Target, the elongation factor G-binding protein C-terminal treble-clef zinc-finger domain-containing protein: MRALTETEVRDAFINATPDELRVIAMPHDFVLTDWDHLDFFAWRDPRTRGRGYVIAERDGEPTGVVLRAAEGQSRARSAMCNLCHTMQPGDQVSLFTARKAGSAGEQGDTVGTYMCADLSCHETVRLAAPLAPSEIRASVDRKIDGTKRRTEEFVDRVREVADIAR

Starting design, a 73-residue minibinder: QDILFLFFDEFDGLYIMAFTFTFNGKRYTATMFYDPDTGEFSITFFDGNLDPDDEDEIDAFDEAIEELIKLIQ

Structure prediction before any mutation:
């Protein structure tokens, strides 16, 4: 994706309150971000516990979503991230929710799904080392493309005026 | 939190669950729409407004959501 400045990142959010925008902390290594190898940008807030962020390019514009991580107890031994479809130990997957943009979000209307707790899918999908021979590259490409698509669709759900049930 | 109803809508392919949530004497009524194919859900409020600045209420609500999802899975 196109490289973003900190200002462009802050300006991209569609569901943030003014107070939420003010407290967004960039990842500690933000200036080292390898934008050319990212389909979207995501991180956990290094200062505010339970906060995360996703920015995807939608309609030629960076579009950002503020996420809340649920701090549930007692997890299954394994769980799947619904963005990258990777099975992980249960404590490595968290429920993330986002307030919807606009007036729906003012009432508390929300979209959510389970994601990698560290929000690392944008990097780790490219690091999935092949384990089997002949179809390995095609499998990795499908995982990258699927992760990008599901992340973009989640951002679109936050931006939509109507609920997913029509 | 209390469930008012839960059913699967075969036309849309979604679980639909109406519920109430109470925190510090405030009561909310909402509906969850859960897509079992994607694991994505949405929540629409009929009555009440979450205060986005009340972190304790928001944390309790997100925990309630997680418990409600377990009933569908």
């Amino acid at each position: 994706m196109r490289a973003l400045t900190e200002t462009e990142v802050r300006d991209a959010f569609i569901n943030a309150t003014p107070d939420e925008l003010r407290v967004i902390a960039m990842p500690h290594d933000f200036v080292l971000t390898d934008w050319d190898h990212l389909d979207f940008f995501a991180w956990r807030d290094p200062r505010t516990r339970g906060r995360g962020y996703v920015i995807a390019e939608r309609d030629g514009e960076p579009t950002g979503v503020v996420l809340r991580a649920a701090e549930g107890q007692s997890r299954a031994r394994s769980a799947m991230c619904n963005l990258c479809h990777t099975m992980q130990p249960g404590d490595q997957v968290s429920l993330f929710t986002a307030r919807k943009a606009g007036s729906a979000g003012e009432q508390g209307d929300t979209v959510g799904t389970y994601m990698c707790a560290d929000l690392s899918c944008h990097e780790t999908v490219r690091l999935a080392a092949p384990l089997a021979p002949s179809e390995i590259r095609a499998s990795v490409d499908r995982k990258i493309d699927g992760t990008k698509r599901r992340t973009e669709e989640f951002v679109d759900r936050v931006r939509e005026v109507a609920d997913i049930a029509r | 939190q209390d469930i008012l109803f839960l059913f699967f809508d075969e036309f849309d392919g979604l679980y639909i669950m109406a519920f109430t949530f109470t925190f510090n004497g405030k009561r909310y009524t909402a509906t969850m729409f859960y897509d079992p194919d994607t694991g994505e859900f949405s929540i629409t409020f009929f009555d009440g407004n979450l205060d986005p600045d009340d972190e304790d209420e928001i944390d309790a609500f997100d925990e309630a959501i997680e418990e409600l999802i377990k009933l569908i899975q």

The site centres on the target strand from Thr110 to Tyr114, which pairs with the binder's fourth strand through backbone hydrogen bonds. The binder's helix lies alongside, against target Arg68, Ala70 and Leu95. All structures and binding outcomes here are computed, not measured. Each step edits the running best, initially the starting design.

Binder Ile43, in the fourth strand, makes a backbone hydrogen bond with target Thr110, while binder Phe45 meets target Gly108 and Asp109. In which direction do Ile43 to Phe and Phe45 to Met push predicted binding? Sharply downward, and both are dropped. The backbone bonds survive, Phe43 rests against target Thr110 and Met45 reaches target Gln107, but contacts with target Asp163 to Ala165 are lost. The strand may sit differently, though neither edit can be blamed alone.

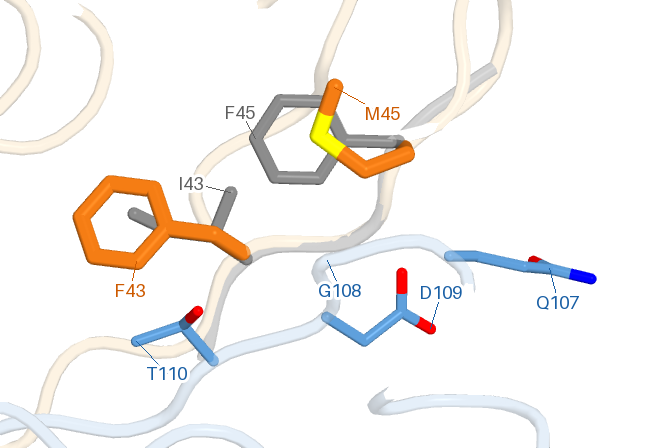
Ile43 to Phe and Phe45 to Met, with old side chains gray, new ones orange and target Gln107 to Thr110 blue. Here and below, any dashes link polar atoms that lie close in one sampled model; only those that persist from model to model count as bonds in the text.

Binder Phe41, in the same strand, nestles against target Leu95, Thr97 and Gly112 and bonds to the Gly112 backbone. Is Phe41 to Trp a predicted gain, loss or wash? A large loss, so Phe stays. The binder can no longer be placed reliably on the target, perhaps because the larger indole ring does not fit.

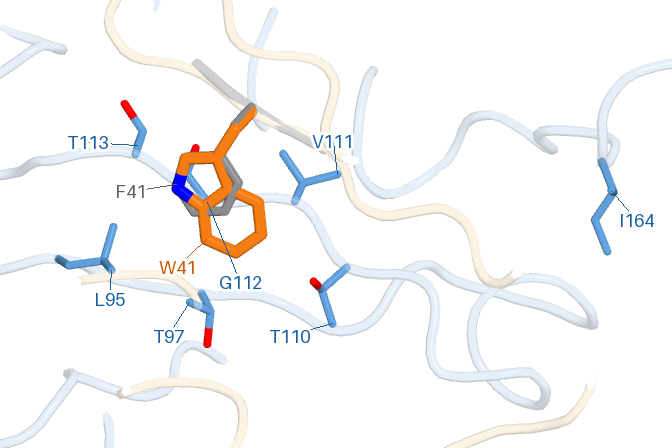
Phe41 to Trp among target residues including Leu95, Thr97 and Gly112.

Binder Asp53 sits in a loop near another negative charge, target Asp19. Will Asp53 to Gly let the binder engage the target more strongly? No, about as strongly in the prediction, and Asp stays. Gly53 has no lasting target contact. The repulsion may be weak in water, or extra loop flexibility may offset its removal.

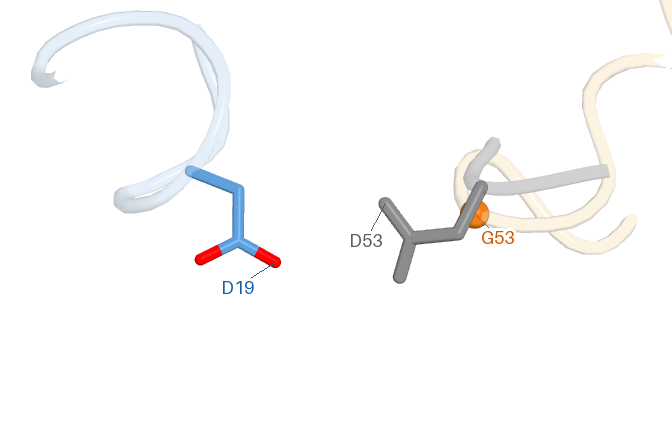
Asp53 to Gly beside target Asp19.

Binder Phe41 offers a nonpolar ring to target Leu95 and Thr97. What would you predict for target engagement after Phe41 to Tyr? Probably much weaker engagement, and the edit is discarded. Tyr41 keeps target Leu95 and the Gly112 backbone bond but loses Thr97. Only a hydroxyl has been added, which suggests that this spot has little room for it or cannot satisfy a polar group.

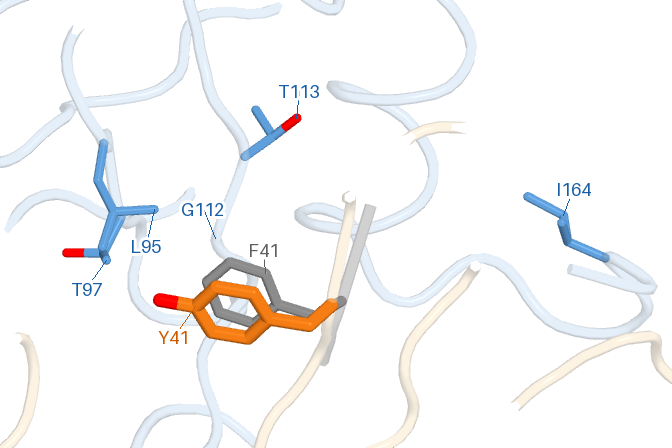
Phe41 to Tyr with target Leu95, Thr97, Gly112 and Thr113.

In the fourth strand, the backbone of binder Gly39 bonds to target Thr113, and binder Ser42 touches target Ile164. Which way do Gly39 to Ser and Ser42 to Met move modelled binding? Nowhere much; it stays put, as does the running best. Ser39 keeps the bond and adds target Tyr114, while Met42 contacts target Val111 in place of Ile164. Other contacts near the target's C-terminus disappear, so gains and losses may cancel.

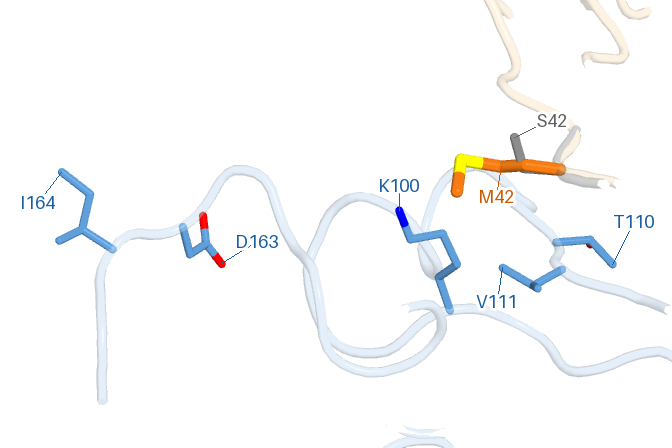
Ser42 to Met near target Thr110, Val111, Asp163 and Ile164.

The ring of binder Phe41 covers target Leu95, Thr97 and Gly112. A quick check on Phe41 to Ser: gain, loss or wash? A large predicted loss, and Phe is retained. No dependable bound arrangement emerges. A small polar side chain probably leaves the patch uncovered, and together with Trp and Tyr this points to a need for both the size and the nonpolar character of Phe.

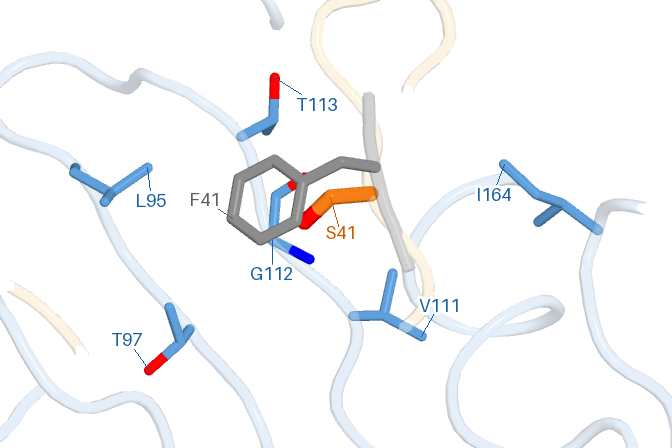
Phe41 to Ser, laid onto the earlier design's pose, with target Leu95, Thr97 and Gly112.

On the helix, binder Asp62 forms a salt bridge with target Arg68 and touches target Ala70. Will Asp62 to Glu let the binder engage more strongly? Yes, more strongly by prediction, and this becomes the running best. Glu62 keeps both partners. Elsewhere, binder Leu50 gains a backbone bond with target Gln107, binder Pro52 meets target Arg99 and binder Glu55 pairs with target Arg51, although binder Ile69 leaves target Leu95. The extra methylene may preserve the salt bridge while letting the nearby loop settle against the target.

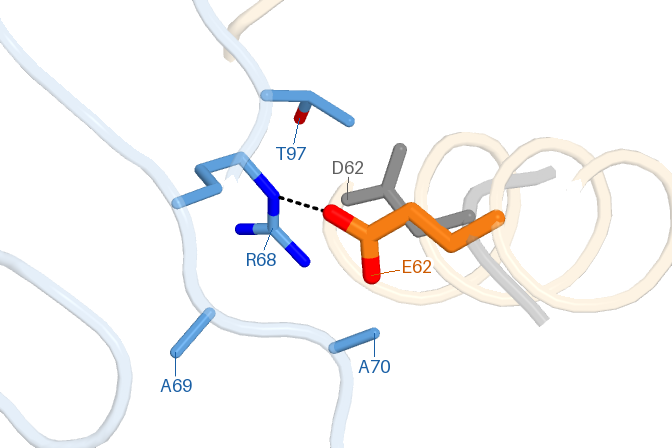
Asp62 to Glu with target Arg68, Ala69, Ala70 and Thr97.

Binder Thr38, in a loop, only grazes target Asn82 and Thr113, while binder Thr44, in the fourth strand, rests on target Asp109. What follows for engagement from Thr38 to Lys with Thr44 to Leu? Much weaker engagement is predicted, and neither is kept. The binder's placement is too uncertain to read contacts from. The added charge or the loss of a strand-favoring threonine could be responsible, but this step cannot separate them.

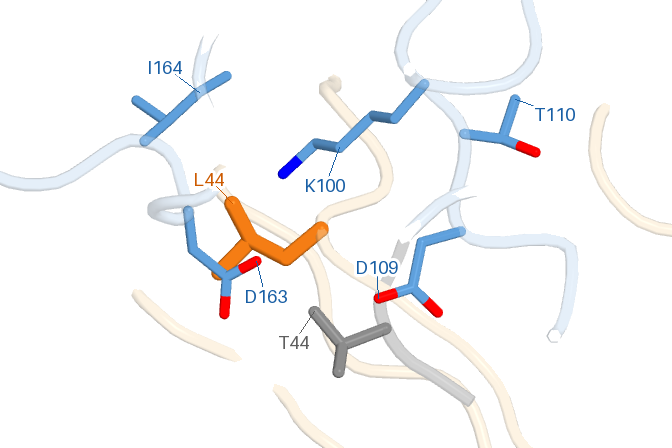
Thr44 to Leu, laid onto the earlier design's pose, near target Asp109, Asp163 and Ile164.

With Glu62 in the binder, its Phe41 still lies against target Leu95 and Gly112. In which direction does Phe41 to Trp push predicted binding in this setting? Steeply downward, so the running best stands. Again there is no trustworthy bound structure, suggesting that the helix edit has made no room for a larger ring.

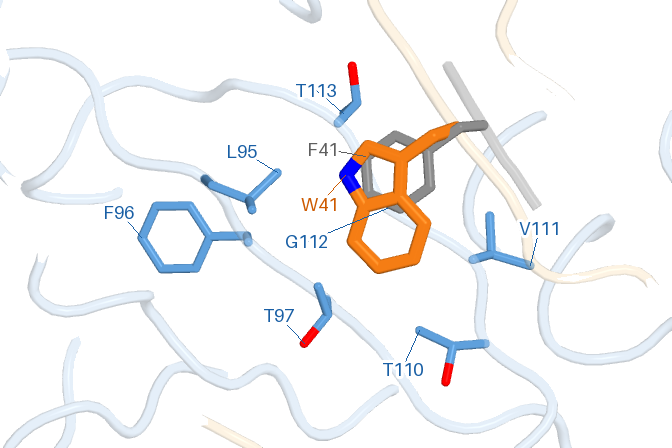
Phe41 to Trp, laid onto the earlier design's pose, with target Leu95, Phe96, Thr97 and Gly112.

Binder Phe11 lies in a loop with no persistent target contact. Does Phe11 to Asp compute as a gain, a loss or a wash? A wash, and it is not carried forward. Asp11 also makes no regular contact, which probably explains why so large a change in chemistry matters so little.

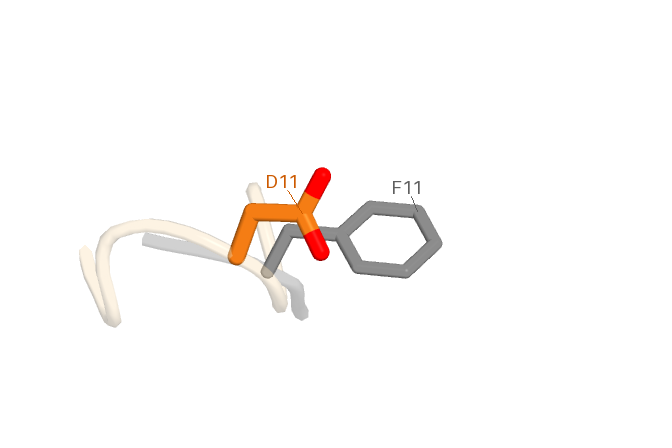
Phe11 to Asp, with no target residue close enough to be drawn.

Binder Thr44 touches target Asp109, while binder loop residue Leu50 lies against target Gly108 and shares a backbone bond with target Gln107. Will Thr44 to Leu with Leu50 to Val make the binder engage more strongly? No, far less strongly in the prediction, and both are dropped. Leu44 keeps Asp109 and adds target Ile164, but Val50 merely brushes Gln107. Losing the loop's hold is a plausible cause, although Leu44 has now appeared in two poor pairs and may contribute.

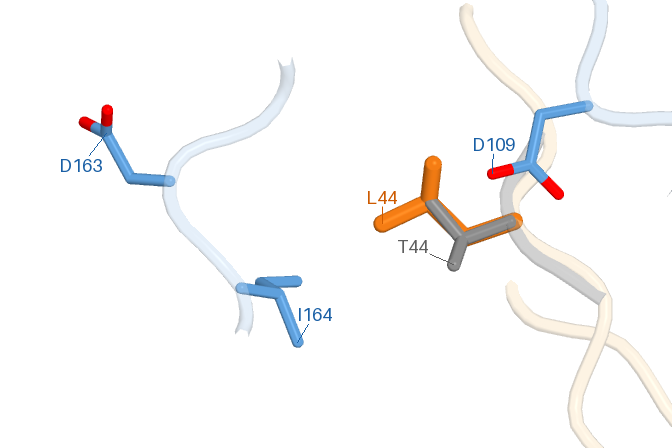
Thr44 to Leu with target Asp109, Asp163 and Ile164.

Binder Thr38 sits at the fringe of the interface, by target Asn82 and Thr113. What do you expect for engagement from Thr38 to Lys alone? Weaker engagement is predicted, so Thr stays. Lys38 comes near target Arg157, and the positive charges probably repel. The setback is smaller than when Thr44 to Leu accompanied it, suggesting that Leu44 adds a cost of its own.

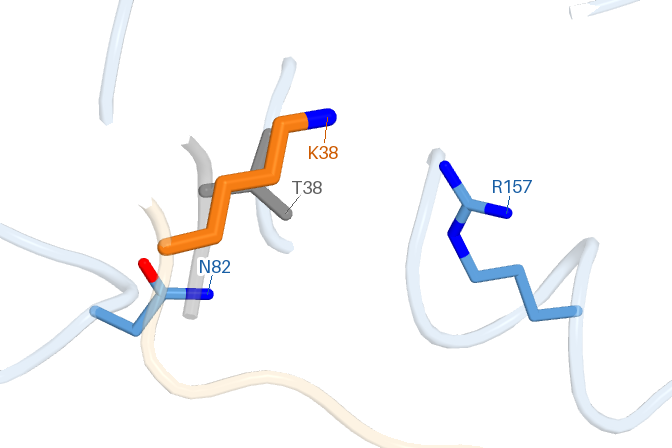
Thr38 to Lys with target Asn82 and Arg157.

Binder Leu14, in the second strand, contacts target Ile164, and binder Phe61, on the helix, leans on target Thr110. Where do Leu14 to Val and Phe61 to Ile send modelled binding? Far downward, and neither is adopted. Val14 only skims target Ala165, Ile61 has no stable target partner, and the binder's loop loses contacts with target Gln107, Thr17 and Arg99. The smaller side chains may underfill the interface or loosen the binder's core, with their separate shares unknown.

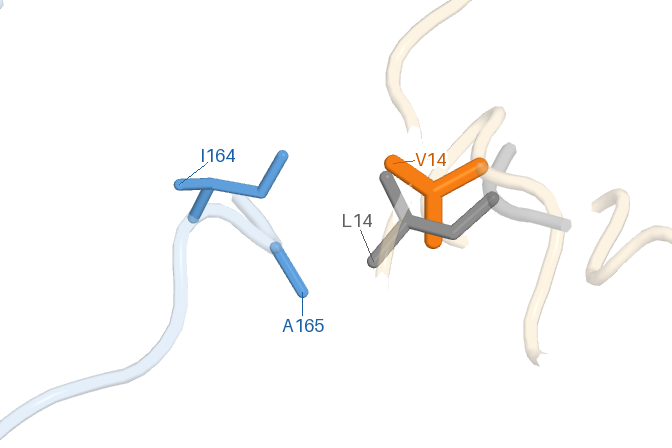
Leu14 to Val beside target Ile164 and Ala165.

On the helix, binder Ile58 touches target Arg68, while binder Asp59 forms a salt bridge with that arginine but lies near the like charge of target Glu71. Are Ile58 to Ala and Asp59 to Arg together a gain, a loss or a wash? A predicted gain, and both join the running best. Ala58 still touches Arg68, and Arg59 now forms a salt bridge with Glu71. Turning repulsion into attraction is a likely reason, especially as binder Glu55 and Glu62 both pair with Arg68, but neither edit is tested alone.

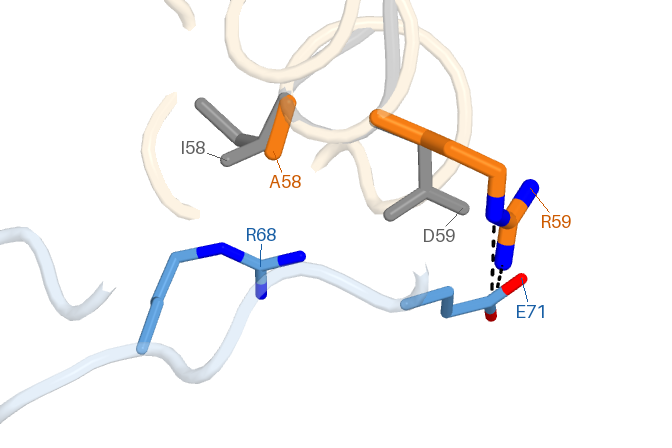
Ile58 to Ala and Asp59 to Arg with target Arg68 and Glu71.

Binder Phe11 has no regular target partner, whereas binder Pro52, in the loop before the helix, contacts target Thr17 and Arg99. What consequence would you predict for Phe11 to Trp with Pro52 to Glu? Probably weaker engagement, and the pair is set aside. Trp11 finds no partner either. Glu52 makes a salt bridge with Arg99 but loses Thr17, and the backbone bond between binder Leu50 and target Gln107 disappears. Proline's rigidity may be worth more than the new charge pair, though an effect of Trp11 cannot be excluded.

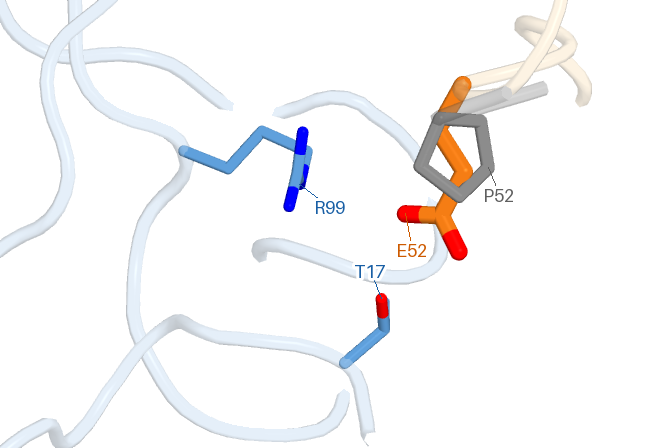
Pro52 to Glu with target Thr17 and Arg99.

Binder Ile43 bonds to the backbone of target Thr110, and binder Arg59 pairs with target Glu71. Will Ile43 to Leu with Arg59 to Trp let the binder engage more strongly? No, much less strongly as modelled, leaving the running best unchanged. Leu43 keeps its bond and rests against Thr110. Trp59 spreads over target Gly50, Ala69, Ala70 and Glu71 without a salt bridge, and binder Leu50 loses its hold on target Gln107 and Gly108. The lost charge pair, the added bulk or leucine's lower preference for strands could each contribute.

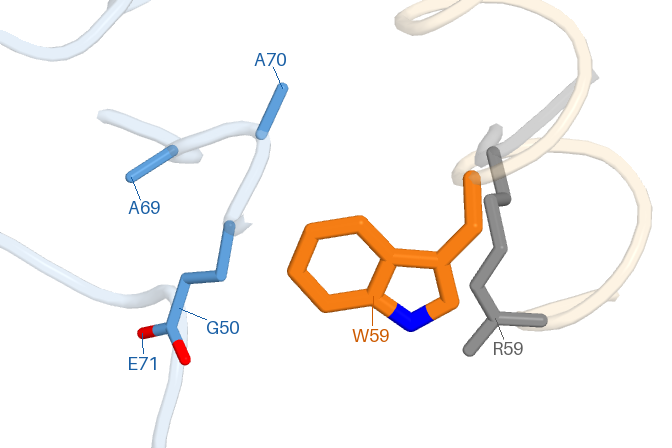
Arg59 to Trp with target Gly50, Ala69, Ala70 and Glu71.

The best design overall carries Asp62 to Glu, Ile58 to Ala and Asp59 to Arg: QDILFLFFDEFDGLYIMAFTFTFNGKRYTATMFYDPDTGEFSITFFDGNLDPDDEDEARAFEEAIEELIKLIQ

It is predicted to bind far better than the starting design, and its interface is modelled with confidence.

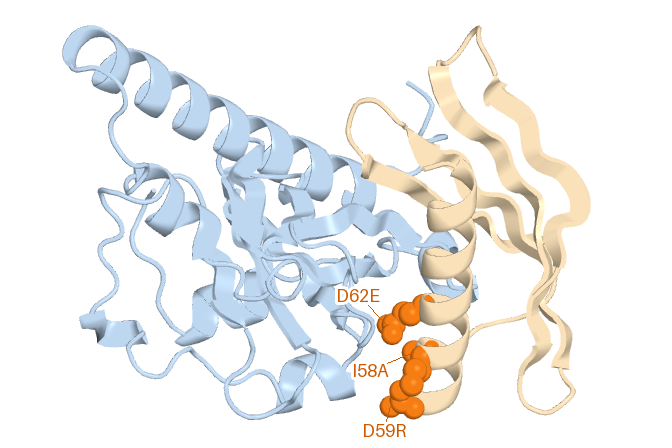
The whole final complex, with the target pale blue, the binder pale orange and side chains that differ from the start as orange spheres.

For this target, the predictions favor a binder strand, Gly39 to Phe45, whose backbone pairs with target Asp109 to Thr113. Its clearest requirement is Phe at binder position 41, against target Leu95 and Gly112, where Trp, Tyr and Ser all fare much worse. Next to it, binder Glu40 pairs with target Arg157, and a lysine at binder position 38, near that arginine, is best avoided.

On the helix, the predictions favor matched charges: Glu rather than Asp at binder position 62 for target Arg68, binder Glu55 facing target Arg51 and Arg68, and binder Arg59, accompanied by the small Ala58, facing target Glu71. They also favor keeping the binder's Leu50 and Pro52 in the loop, its beta-branched Ile43 and Thr44, and its hydrophobic Leu14, Phe45 and Phe61, although that evidence comes from paired edits. Binder positions 11 and 53 look more forgiving. Adding bulk simply to touch more of the target brings no predicted benefit in these steps, and designs that lose the loop's backbone bond to target Gln107 fare worse.